The target is a DUF4365 domain-containing protein from Streptomycetaceae.

Target sequence: MTEAGLEAAARSLRAWLNRQQFSDLSTSEVTAFFTDSVADWATDQGYEVQREVKLPTATRQNRTGRLDLQLRHRSGKGRLISIEVDRGTKEWSLEKLVQAAELGHLALWLRWSRAPVTLPIPPTVRLIRAQVLSRTTLTRAKVHSLRPDNCG

Starting nanobody, numbered sequentially along the chain: QVQLVESGGGSVQAGGSLRLSCAASGYTSSINAMGWFRQAPGKEREGVAALRRISGITYYADSVKGRFTVSLDNAKNTVYLQMNSLKPEDTALYYCAAVEVSNGRYLLPSSYSYWGQGTQVTVSA

Here is the predicted structure of the unmutated complex.
Amino acid sequence: MTEAGLEAAARSLRAWLNRQQFSDLSTSEVTAFFTDSVADWATDQGYEVQREVKLPTATRQNRTGRLDLQLRHRSGKGRLISIEVDRGTKEWSLEKLVQAAELGHLALWLRWSRAPVTLPIPPTVRLIRAQVLSRTTLTRAKVHSLRPDNCG
Amino acid sequence: QVQLVESGGGSVQAGGSLRLSCAASGYTSSINAMGWFRQAPGKEREGVAALRRISGITYYADSVKGRFTVSLDNAKNTVYLQMNSLKPEDTALYYCAAVEVSNGRYLLPSSYSYWGQGTQVTVSA
């Protein structure tokens, strides 16, 4: 049973993200912001951070998934933490996190869209939501903003 | 409450190198990002390089990628800009900047709250 450790990691990351803010970033900039901010949190908590980590998967179509972030504590102890950062619901991201959890990792899913989650999420994966506000500019570009204390 | 002092500017021929330093003092533990900016005569101040203090993640303007390196010595509260393969178009007054709470735009001057007075870099053809 690993839910205490998973819940503690999720609570810690939520608290960190609740201190973050940004204004009028593009969609790709928001995803980069969150992955970079999660890396700051991980480093502060004593973890080494690897990005775009291959996660071997056995599928009928021989696809190899990549995790956005994988964290290893510098002490060499404890479980790996695997993290995906997505705007909305992506079945593939959840599948990767489920596989990471089967390997013994703590699996966190950071979503930054306000849209409802439309997939059942197994208890081995913890969802973290950032309430990002989106608008369309006069030039028709989509931009996104986050105010403090808007992550759950 | 945070003071920034740049040093290391000077004159160099094209192809040369310079290393700028920015010493931070005051309540520096609250700083989450630091960066280097430059302003040539008659031009707007532009972002050159920046980093996140905790993780060390860096950001670079396209015009300096591969030539400039930003780094931080946390023990000395000093950020550095190593400038290699300098070109005449790098001639500018270089400023150090810092901010407590990032807005996600690390090369945008309006993202920063604290500024140094600048150090001049002149690159001769």

All structures and outcomes here were computed rather than measured, so every statement about binding is a prediction from a modeled interface.

The first trial made the nanobody mutation Y59->G, and predicted binding was much weaker than for the starting design. In CDR2, Y59 had hydrogen-bonded to D36 on a target helix. Glycine has no side chain to supply that bond, which may be why the variant could not be placed on the target with confidence.

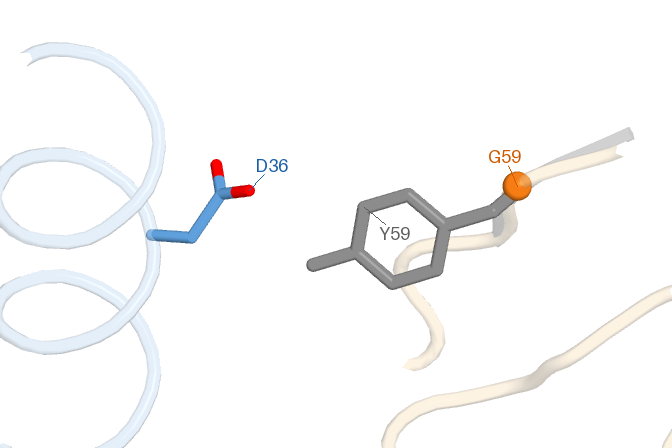
Y59->G near target D36, with the old side chain in gray, the new residue in orange and target residues in blue. Dashes in these pictures mark polar contacts in a single prediction; the description keeps to bonds found in a majority of the models.

Trial 2 combined S55->T, V99->G and N103->I, and came out far behind in the prediction. S55, in CDR2, had rested against the target's D40 and hydrogen-bonded to it through both backbone and side chain. In CDR3, V99 had no steady contact and N103 only brushed target residues Q21, F22, S23 and L25. No reliable pose emerged, and the three effects could not be separated.

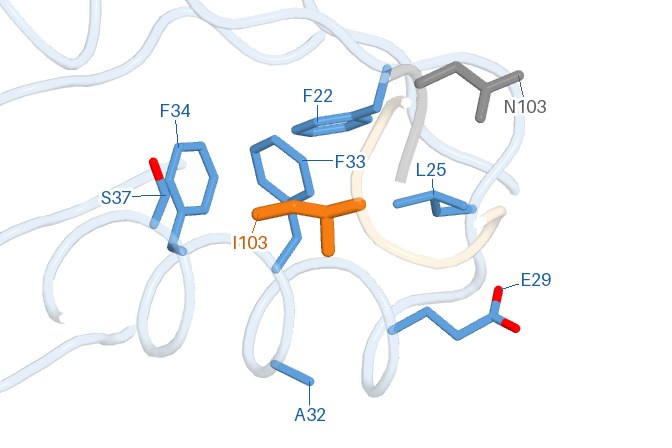
N103->I laid onto the earlier pose, near target F22, L25, E29 and F33.

Trial 3 paired S55->N with I57->T and was predicted to be strongly deleterious, leaving the binding mode uncertain. Asparagine may have been too long to copy serine's bonds to target D40, while threonine offered less nonpolar surface where CDR2's I57 had leaned on target D36. Either could have mattered.

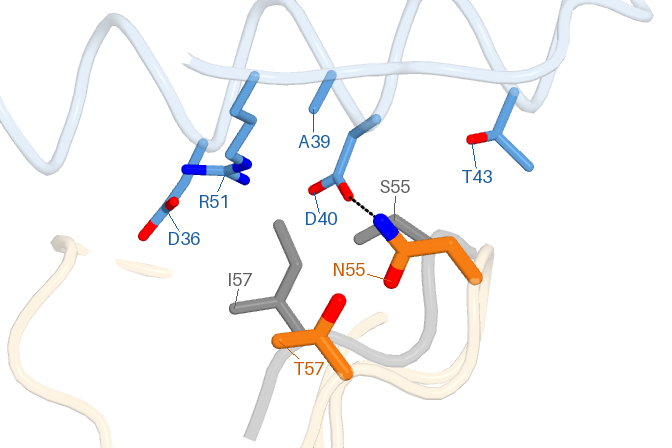
S55->N and I57->T beside target D36, A39, D40, T43 and R51.

With Y59->H in trial 4, predicted binding was weaker, and again the pose was unsettled. Histidine is aromatic and can donate a hydrogen bond, but it is shorter than tyrosine. Together with the glycine result, this suggested that reaching target D36 took the full length of the tyrosine.

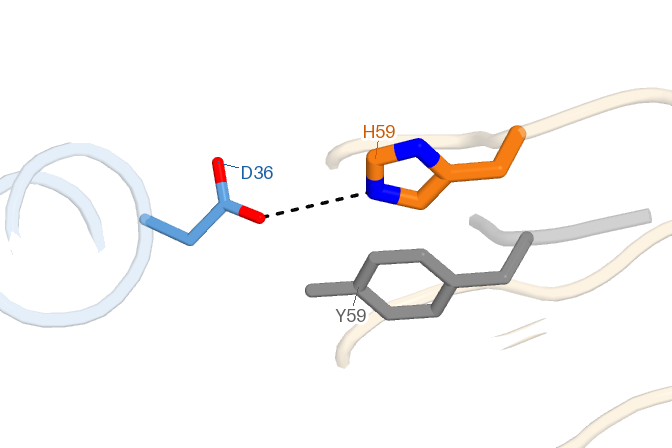
Y59->H next to target D36.

Trial 5 introduced I54->V, S55->R and Y106->H, which fell far behind in the prediction and gave no dependable complex. CDR2's I54 had nestled against target W16, D40, T43 and D44, whereas CDR3's Y106 only grazed target F33. Valine may have filled the first site less well. Arginine's charge suits an aspartate in principle, but its length may not have fitted where serine sat against D40.

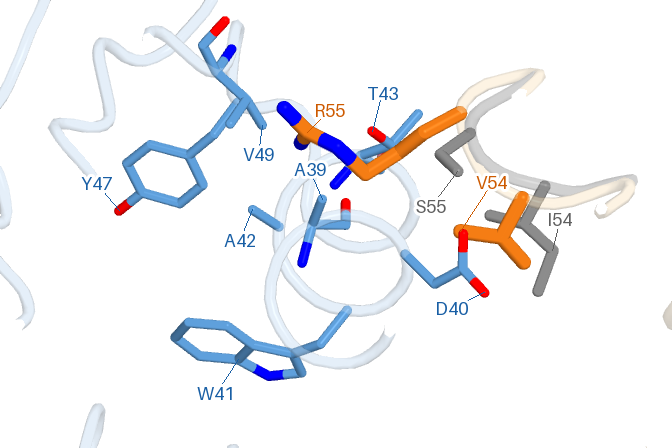
S55->R and I54->V laid onto the earlier pose, near target A39, D40, T43 and Y47.

For I57->S and V101->L, in trial 6, predicted binding was much weaker. I57 had lain against target D36, and CDR3's V101 against Q21 in a target loop. This was a second small polar replacement for I57, hinting that its nonpolar bulk was useful, but with two mutations and no trustworthy pose the cause stayed open.

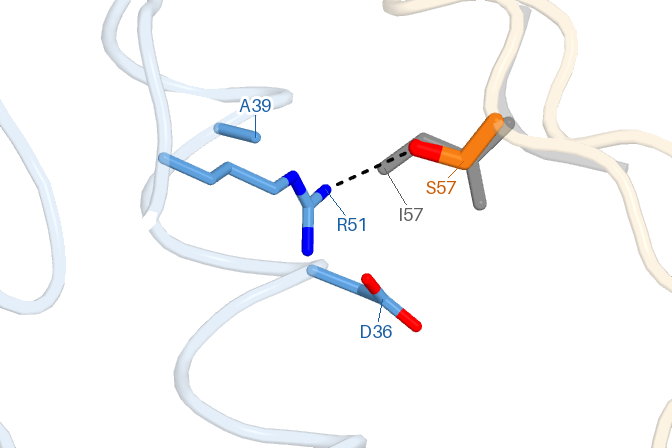
I57->S near target D36, A39 and R51.

Trial 7 made N103->M, which was predicted to be beneficial. Where asparagine had only skimmed the surface, methionine settled against target Q21, and the nanobody's R105 gained contact with target E29. A flexible, nonpolar side chain plausibly fitted this edge of the site more closely. The variant became the running best.

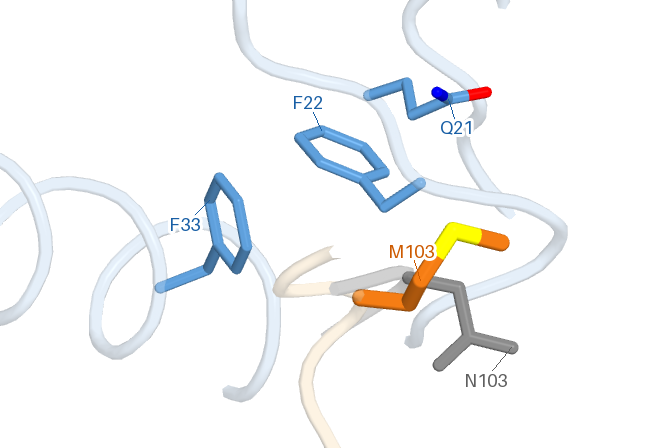
N103->M beside target Q21, F22 and F33.

Trial 8 added S55->N, Y59->L and R105->A, and landed far behind the running best in the prediction. In CDR3, R105 had hydrogen-bonded to the backbone of target D24, lain against L25 and formed a salt bridge with E29. Alanine could supply neither polar interaction, and leucine could not replace tyrosine's bond to target D36. With the serine at target D40 also changed and no clear pose, no single loss could be blamed.

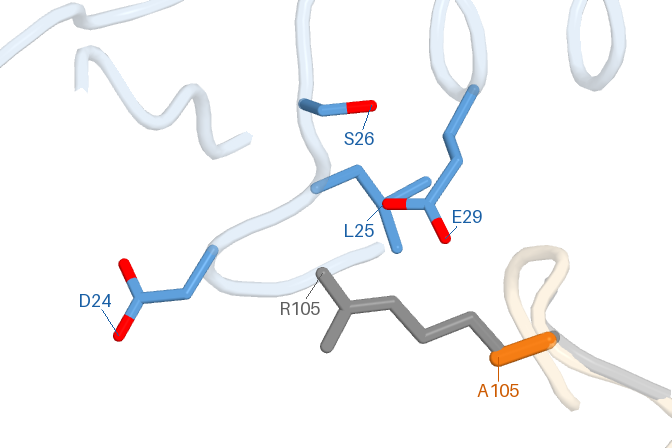
R105->A laid onto the earlier pose, near target D24, L25, S26 and E29.

In trial 9, V101->I and Y106->F together made predicted binding stronger. Isoleucine touched target Q21 just as valine had, and neither aromatic residue at nanobody position 106 held a steady contact. Both mutations made CDR3 a little more hydrophobic, but the contacts did not explain the gain. Both joined M103 in the running best.

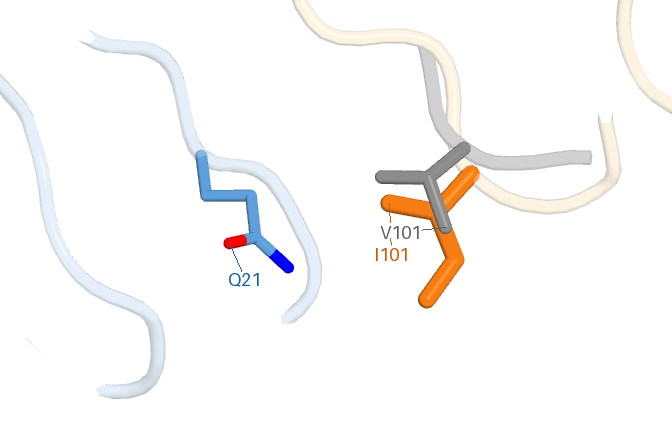
V101->I against target Q21.

Trial 10 tested R105->H alone, and it was predicted to be strongly deleterious, with no convincing placement on the target. Histidine is shorter than arginine and mostly uncharged at neutral pH. It probably could not both reach the backbone of target D24 and pair with E29.

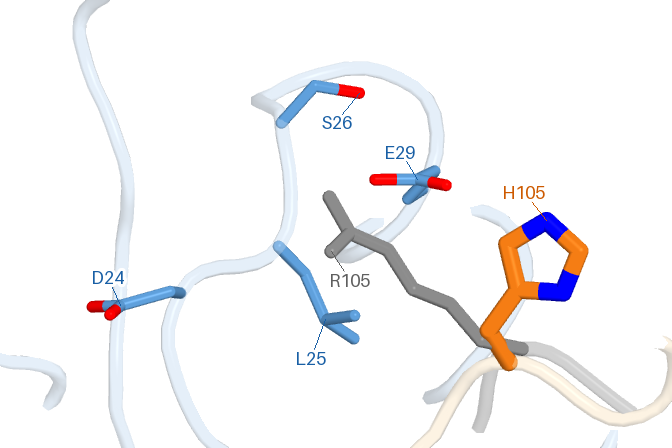
R105->H laid onto the earlier pose, near target D24, L25, S26 and E29.

The pair in trial 11, N32->Q and G104->Y, came out behind in the prediction. Position 32 in CDR1 had no steady contact before or after. In CDR3, G104 had only grazed target F33, and tyrosine now pressed against F22, L25 and F33, seemingly a good hydrophobic match. However, the nanobody's I101 and M103 lost their hold on target Q21, and M103 also left F22. The ring may have displaced its neighbors, though the CDR1 mutation could have contributed.

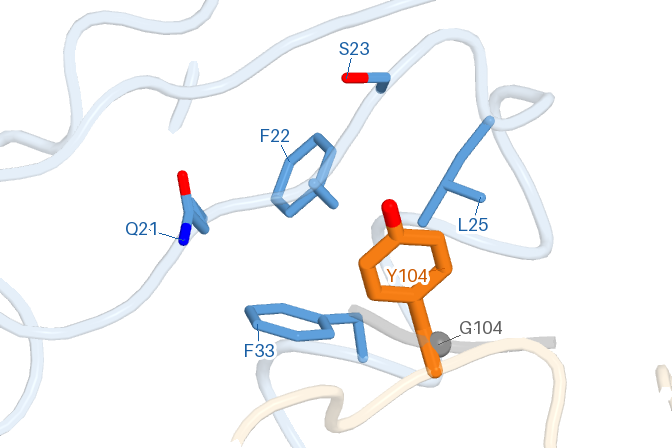
G104->Y among target Q21, F22, S23, L25 and F33.

Trial 12 brought S30->D in CDR1 with E100->S and S111->N in CDR3, and predicted binding was stronger. None of these positions held a steady contact, before or after. Instead, the nanobody's S102 came to rest on target Q20 and hydrogen-bonded to the backbone of Q21, while I101 and M103 gave up the same contacts lost in trial 11. The mutations may have acted indirectly by shifting CDR3, although none could be credited alone. All three were carried into the running best.

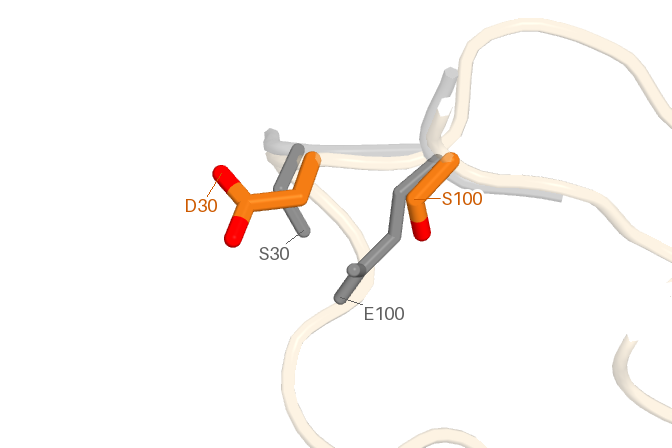
S30->D and E100->S, with no target residue close enough to be drawn.

Trial 13 made S55->T by itself, and predicted binding was much weaker. Threonine keeps serine's hydroxyl and adds only a methyl group, yet the complex could no longer be modeled with confidence. The close fit against target D40 apparently left no room for a branch. Limited space could also have contributed in the earlier trials with threonine, asparagine or arginine here.

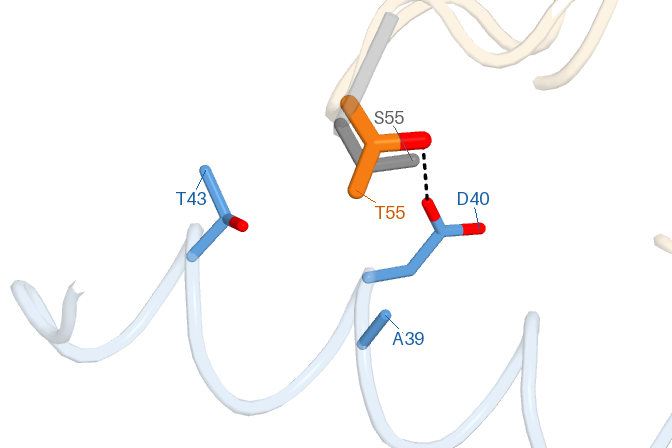
S55->T beside target A39, D40 and T43.

R52->N and S102->T, in trial 14, were predicted to be highly deleterious and yielded no firm pose. CDR2's R52 had lain across target D36 and D40, forming a salt bridge with the latter, which short, neutral asparagine could not do. S102 had contacted target Q20 and F33 and bonded to the Q21 backbone, where threonine's methyl may have intruded. Their shares of the loss were unknown.

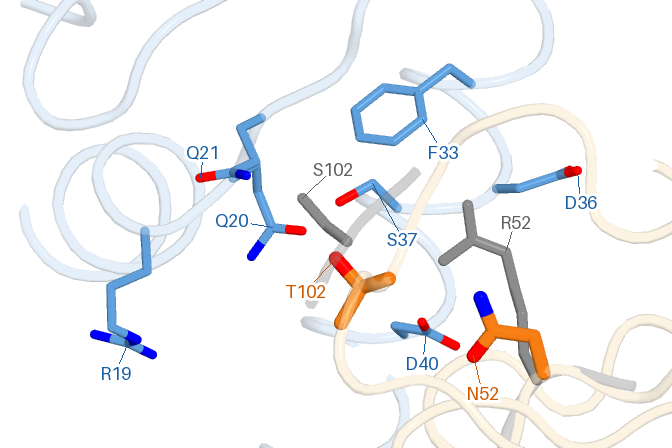
S102->T and R52->N laid onto the earlier pose, near target Q20, Q21, F33, D36 and D40.

Trial 15 combined M103->W, G104->L and R105->Y, and came out far behind in the prediction, its pose unresolved. M103 and G104 had only lightly touched the surface around target F33, so the larger replacements may have crowded the loop. Tyrosine also lacked the charge that R105 had offered target E29, a shortcoming shared with the alanine and histidine tried there.

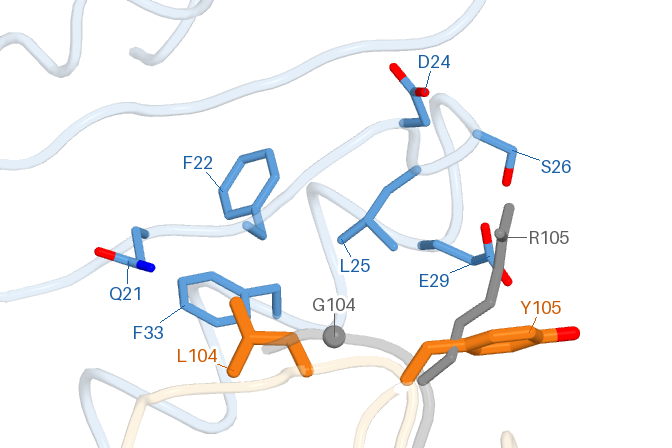
R105->Y and G104->L laid onto the earlier pose, near target F22, D24, L25, E29 and F33.

The overall best was the design from trial 12, carrying S30->D, E100->S, V101->I, N103->M, Y106->F and S111->N. Its predicted binding was much stronger than the starting design's, and its interface was modeled with confidence.

Final sequence: QVQLVESGGGSVQAGGSLRLSCAASGYTSDINAMGWFRQAPGKEREGVAALRRISGITYYADSVKGRFTVSLDNAKNTVYLQMNSLKPEDTALYYCAAVSISMGRFLLPSNYSYWGQGTQVTVSA

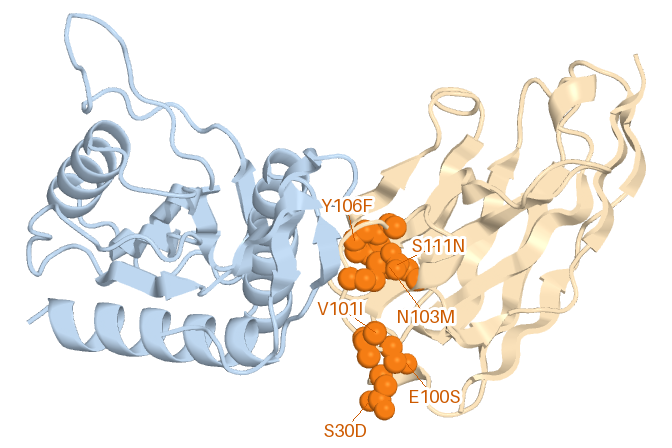
The final complex, with the target in pale blue, the nanobody in pale orange and the side chains that differ from the start as orange spheres.

For this target, the predictions favor a CDR2 that meets the acidic helix with small, unbranched S55 and positively charged R52 at the target's D40, and with long, hydrogen-bonding Y59 at its D36. They also favor keeping the nonpolar I54 against target W16, T43 and D44 and I57 against D36, although these two and R52 were only changed alongside other positions.

In CDR3, the predictions favor arginine at 105, spanning the target's D24 backbone and E29, and a serine at 102 that bonds to the target's Q21 backbone. Methionine was preferred to asparagine at 103, and all the predicted gains came from positions with modest or no direct contact. The changes to avoid are enlarging S55, shortening Y59 and removing the charge of R105, and, less certainly, adding bulk at G104.